# Substitutions in a minibinder against a bAvd-like protein

The target was a bacterial bAvd-like domain-containing protein.

Target sequence: MAQYNHLPIFQLTYQLTLEIHRATHQFPREYKYTLGQKLKEIVFDVLDMIVEANSSEVKTEILEEARLKLERLRIHLRLANDLEILGLKRYEAFNRTLEEISKQLSGWLEWSKKKSG

Starting binder sequence: HEEEDEEEIEEALEKMESQMENIIDMLADDFEEKEKKKMRKFLKKWIKKVRKEAKKSKGKSLDERQKILMKMFAKFFKEAKKLDKKLQAEQAQ

Backbone model:
Amino acid sequence: MAQYNHLPIFQLTYQLTLEIHRATHQFPREYKYTLGQKLKEIVFDVLDMIVEANSSEVKTEILEEARLKLERLRIHLRLANDLEILGLKRYEAFNRTLEEISKQLSGWLEWSKKKSG
Amino acid sequence: HEEEDEEEIEEALEKMESQMENIIDMLADDFEEKEKKKMRKFLKKWIKKVRKEAKKSKGKSLDERQKILMKMFAKFFKEAKKLDKKLQAEQAQ
Repeated sequence: MAQYNHLPIFQLTYQLTLEIHRATHQFPREYKYTLGQKLKEIVFDVLDMIVEANSSEVKTEILEEARLKLERLRIHLRLANDLEILGLKRYEAFNRTLEEISKQLSGWLEWSKKKSG
Repeated sequence: HEEEDEEEIEEALEKMESQMENIIDMLADDFEEKEKKKMRKFLKKWIKKVRKEAKKSKGKSLDERQKILMKMFAKFFKEAKKLDKKLQAEQAQ
């Protein structure tokens, strides 16, 4: 049953989206509209792709693109932590959530490939 | 059990509407009051759309009705993303 509200990956990504927007509100001005804006754009794109994949018959390309975007998000979050504008505890929590989303993307992608056979 | 289906659909609608509101509030936070008004008007329009489609879907299976809601949420997302980019471009001018 592919309800969007019952997909663990949707719930994880939805919560991550809100949390990243909250975190970027606290960024110093010189980073808020550069790195902060990039973080918000990437995570919102991932969420959009997950919602699109759930409502689409052909999911493989969307899910592969979402996985790439998720990796870019991870890199930008690491940069924010290296610059000391995102604290270690928050960075580690985000990273754990990203790992779980990545695992579920991989499982969904595997399922999608088998379904097309 | 038709009554159980209506309870499930109402619960899904309430959750979807809360998520739509949170997304719009999140996006609107980056804008001034004029753009915030546009985003809130967009949200109210979409809440009405979703409720109308849920009512029209009565008589279909629970699975079919939930798929309808999922497609509407996906459409809402695409349109919200377009509105956000449009308003960001206008603000940068």

Every structure and every verdict on binding here came from prediction, and none from measurement.

## M70K/K81E

M70K/K81E came out behind the parent, the best design so far, in the prediction. In the binder's third helix, M70 had rested against target Y4, while K81 had lain on target F44 and formed salt bridges with D45 and D48. The variant could not be placed reliably. A glutamate facing two aspartates would be expected to repel them, but the two substitutions were not tested separately.

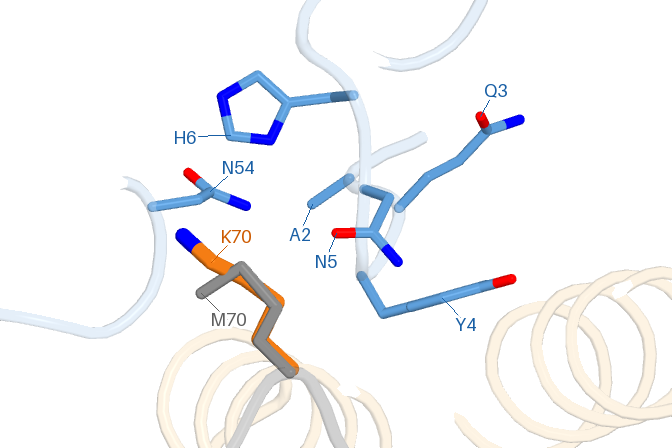
M70K near target Y4, N5 and N54, with the old side chain gray, the new one orange and target residues blue. Here and below, any dashes link polar atoms that lie close in one sampled model; some don't hold up in repeat predictions, and the text doesn't count them.

## A12S

Predicted binding was about the same with A12S. In the binder's first helix, alanine had only grazed target N5, and serine grazed Q3 and N5. A hydroxyl at the rim apparently added little, and the parent was kept.

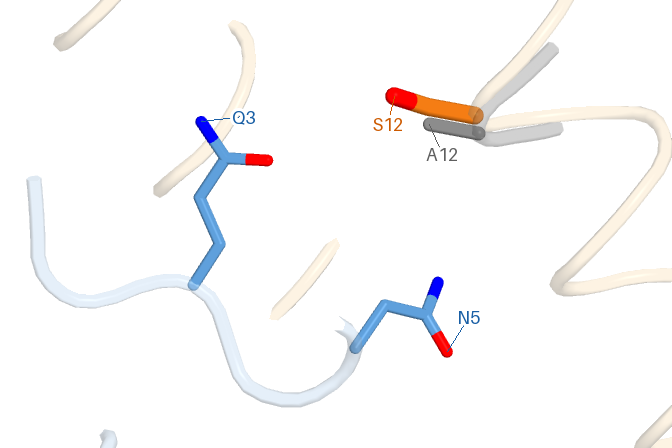
A12S beside target Q3 and N5.

## N22W/L27F

Predicted affinity fell sharply with N22W/L27F. In the first helix, binder N22 had hydrogen-bonded to target Y14, and binder L27 had leaned on target F44. Two bulkier side chains may have crowded the interface, though no dependable binding arrangement emerged to show it.

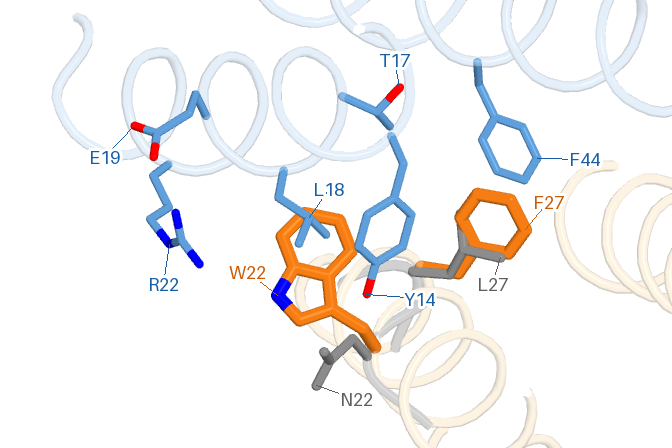
N22W/L27F laid onto the parent's pose, near target Y14, L18 and F44.

## K15E

K15E left the modelled interface about as good as before, and was not retained. The first-helix lysine had lain against target N5, whereas glutamate only brushed Q3, Y4, N5 and Q11. These neighbours are uncharged, which may explain why reversing the charge mattered so little.

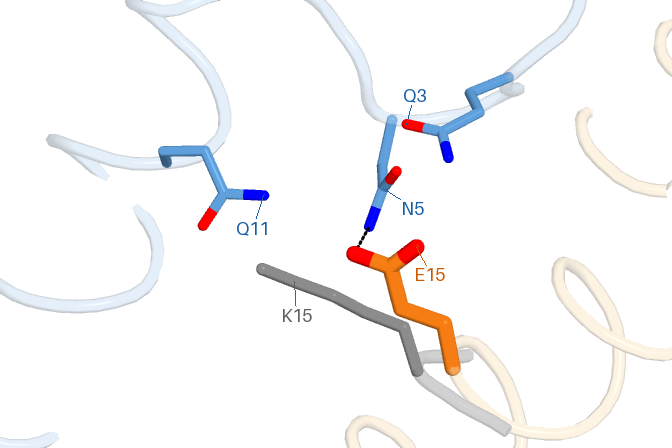
K15E with target Q3, N5 and Q11.

## L27E

L27E brought a predicted loss. Leucine had covered part of target F44, but glutamate found no lasting partner. Other contacts also disappeared: binder I23 with target Y14, binder K81 with target F44, and the salt bridge from binder K78 to target D48. A carboxylate probably suited this aromatic surface poorly and unsettled the nearby packing.

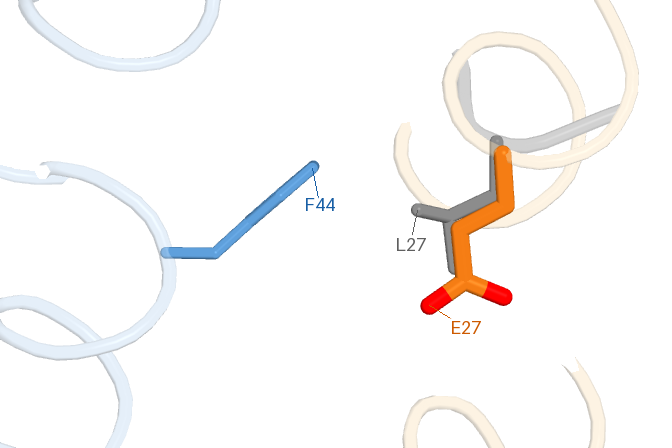
L27E next to target F44.

## I23F/M26L

The modelled interface deteriorated with I23F/M26L. In the first helix, binder I23 had sat against target Y14 and F44, and binder M26 had reached target T17, L18, H21 and F44. The variant's position on the target was uncertain. Both replacements were hydrophobic, suggesting that shape also mattered at one or both sites.

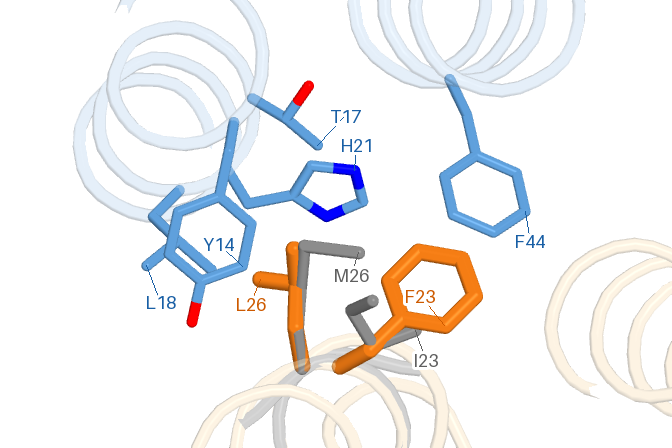
I23F/M26L laid onto the parent's pose, among target Y14, T17, L18, H21 and F44.

## F77K/K78F

Predicted binding was weaker with F77K/K78F, in the third helix. Binder F77 had nestled against target F44, L47 and D48. Lysine kept the latter two contacts and formed a salt bridge with D48, but lost F44. Binder K78 had paired with target D48 and E52, whereas phenylalanine there made no stable contact. The new salt bridge, and an added contact between binder M70 and target N54, apparently could not offset these losses.

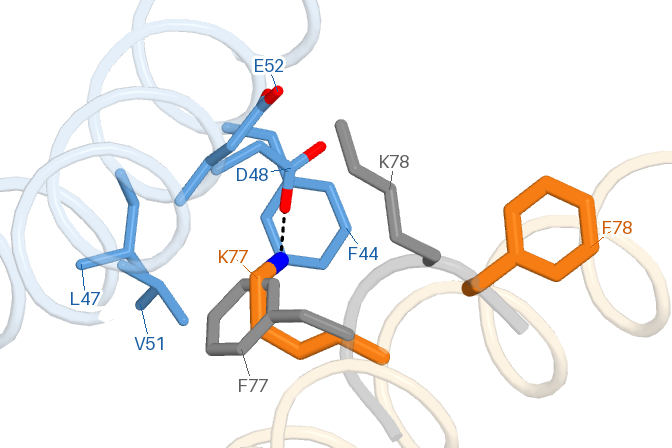
F77K/K78F facing target F44, L47, D48, V51 and E52.

## D29P/F73H

D29P/F73H came out far behind in the prediction. Binder D29, in the first helix, had hydrogen-bonded to target H25, and binder F73, in the third, had touched target Y4, F10 and V51. No trustworthy complex was obtained. Proline can disrupt a helix, and histidine brings polarity to a hydrophobic patch, so either or both could have been responsible.

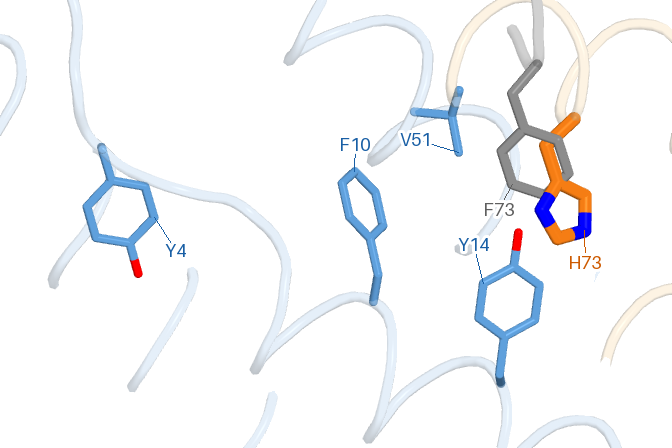
F73H among target Y4, F10, Y14 and V51.

## S18T/A74L

Predicted affinity fell with S18T/A74L. In the first helix, binder S18 had lacked a regular partner, and threonine just reached target Y14. In the third, binder A74 had skimmed target V51 and S55, while leucine pressed against D48, V51 and E52. Meanwhile, binder K78 lost its salt bridge to target D48, so the extra contact may have cost a charge pair.

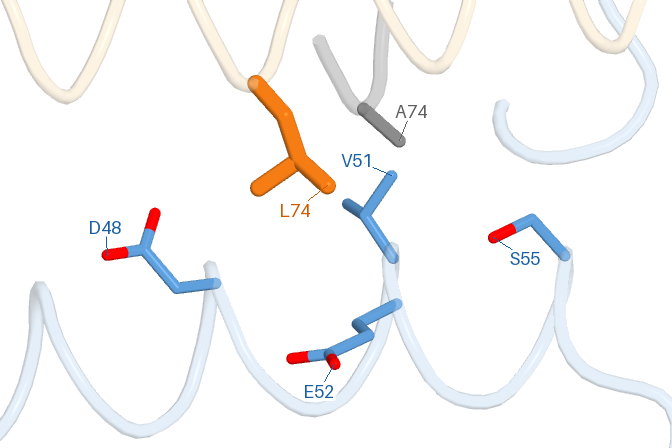
A74L against target D48, V51, E52 and S55.

## S18T

S18T alone made no real difference to predicted binding, and the parent stayed. Threonine again came only into faint contact with target Y14. This pointed to A74L as the likely cause of the preceding loss, perhaps because leucine crowded the acidic partners of binder K78.

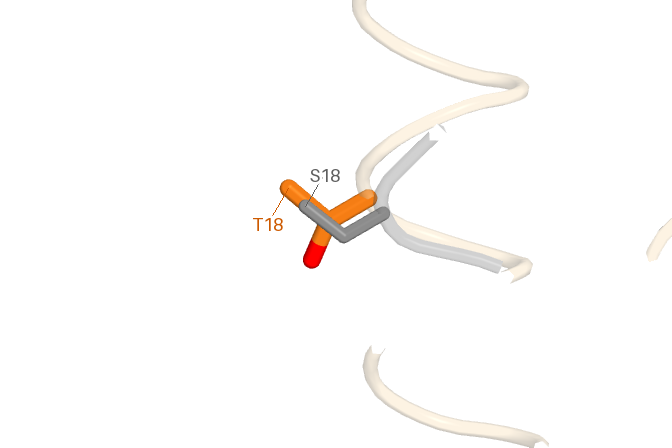
S18T, with no target residue close enough to be drawn.

## M26Y/K78N

A large predicted loss followed M26Y/K78N. Binder M26 had fitted among target T17, L18, H21 and F44, and binder K78 had bridged to target D48 and E52. Tyrosine is bulkier and stiffer than methionine, and asparagine cannot form salt bridges. The modelled placement was too doubtful to tell which mattered.

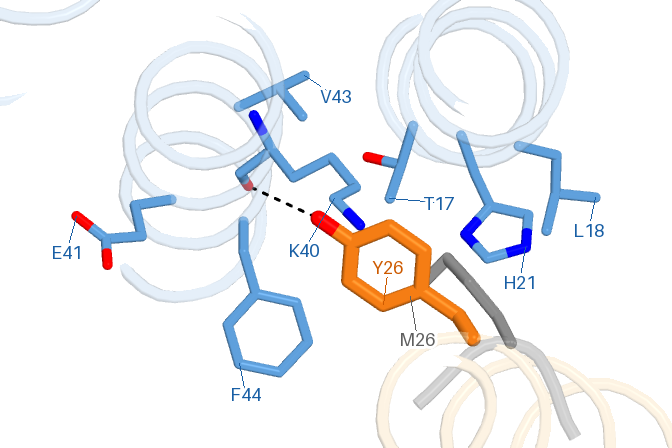
M26Y near target T17, L18, H21, K40 and F44.

## L27M

With L27M, predicted affinity held roughly level, so leucine was kept. Methionine lay against target F44 just as leucine had. Together with L27E, this suggested that the position accepted another aliphatic side chain more readily than a negative charge.

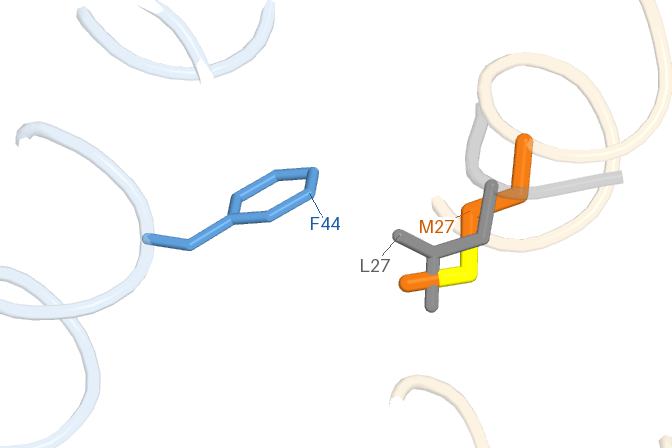
L27M beside target F44.

## F77M

Predicted binding was much stronger with F77M, which became the new parent. Methionine preserved phenylalanine's contacts with target F44, L47 and D48 and also reached V51. Elsewhere, binder Q88 gained a hydrogen bond to target Q37. A flexible, nonpolar chain probably followed this surface better than a rigid ring, without the charge that lysine had brought.

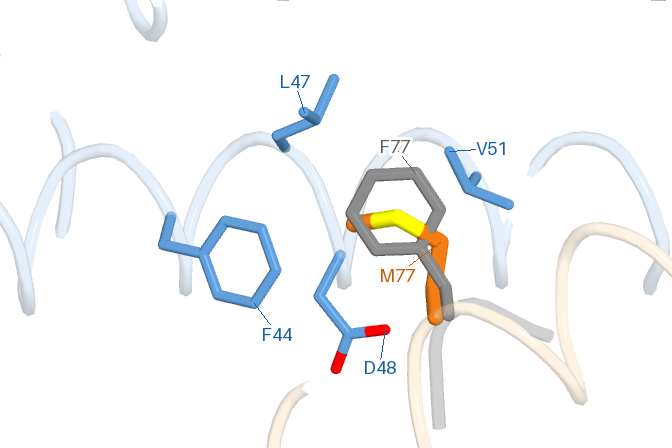
F77M against target F44, L47, D48 and V51.

## K15E with M77 in place

Added to the new parent, K15E again left predicted binding essentially unchanged and was set aside. Lysine had now been resting on target Y4, and glutamate only lightly touched Y4 and Q11. That packing seemed dispensable.

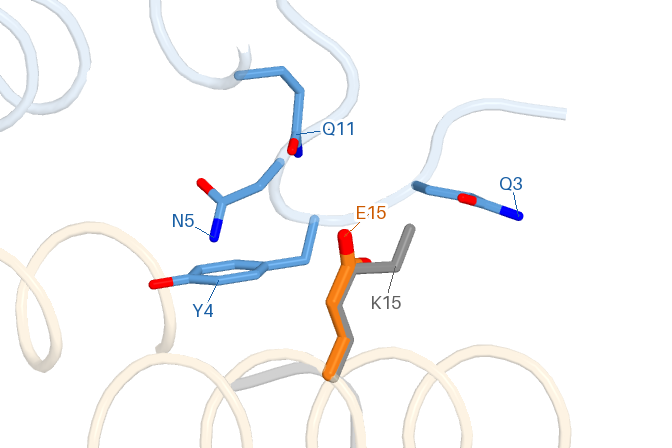
K15E near target Q3, Y4, N5 and Q11.

## K81L

The modelled interface deteriorated greatly with K81L. Leucine kept lysine's contact with target F44 but gave up the salt bridges to D45 and D48. Farther away, binder M16 lost its packing on target Y4, binder Q19 its hydrogen bond to Y4, and binder D29 its packing on target H25. New contacts from binder L27 to target F44 and from binder M70 to target N5 did not compensate. The positive charge therefore appeared to be an anchor that hydrophobic contact could not replace.

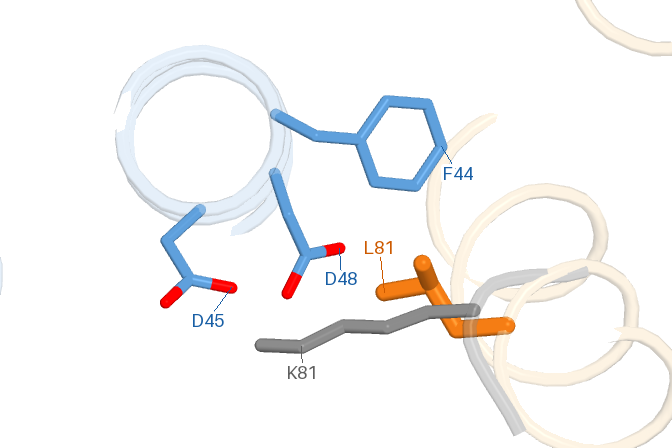
K81L facing target F44, D45 and D48.

## K15E/Q19Y

K15E/Q19Y gave a predicted gain, and both substitutions were carried forward. Glutamate only grazed target Y4, where lysine had packed. In the first helix, binder Q19 had hydrogen-bonded to target Y4 and N5 and touched Y4, F10 and Y14. Tyrosine kept just the contacts with F10 and Y14, while binder D30 gained a hydrogen bond to target H21. Since K15E alone had been neutral, Q19Y was the likelier contributor, though it was never tested singly. Its ring may have suited the two aromatic neighbours well enough to outweigh the lost hydrogen bonds.

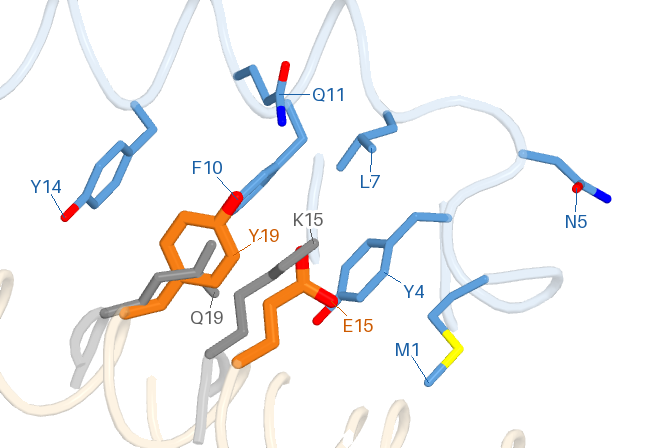
K15E/Q19Y near target Y4, N5, F10, Q11 and Y14.

## The final design

The best design carried K15E/Q19Y/F77M. It had a confidently modelled interface and came out far ahead of the starting binder in the prediction.

Final binder sequence: HEEEDEEEIEEALEEMESYMENIIDMLADDFEEKEKKKMRKFLKKWIKKVRKEAKKSKGKSLDERQKILMKMFAKFMKEAKKLDKKLQAEQAQ

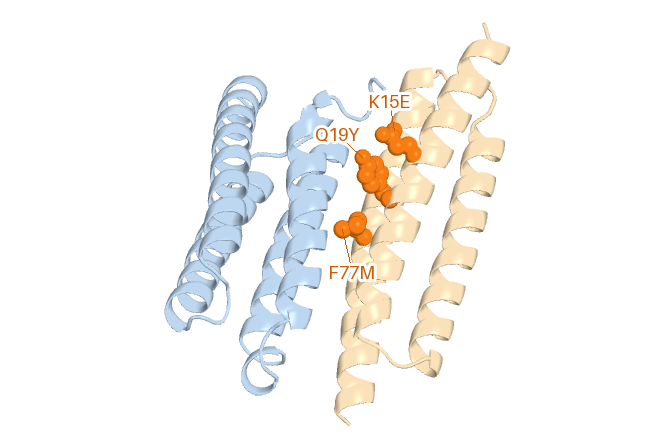
The final complex, with the target pale blue, the binder pale orange and the side chains that differ from the start as orange spheres.

## What this target wants from a binder

The predictions favor a well-fitted hydrophobic core bordered by complementary charges. In the binder's third helix, that means a flexible methionine at 77 against target F44, L47 and V51, with lysines at 78 and 81 facing the target's acidic D45, D48 and E52. The evidence is most direct for positions 77 and 81. Binder F73 and M70 extend the nonpolar surface to target F10 and Y4.

In the first helix, the predictions favor an aromatic residue at 19 beside target F10 and Y14, with binder I23 and M26 covering the surface from target Y14 to F44. Polar binder residues complete the modelled interface: N22 bonds to target Y14, D29 to H25, and D30 to H21, H25 and K40. These positions were not varied singly, so their individual needs are less certain.

The predictions argue against removing the positive charge at binder position 81, placing a negative charge at 27 and, probably, adding bulk at 74. The substitutions tried at peripheral positions 12, 15 and 18 made little predicted difference on their own.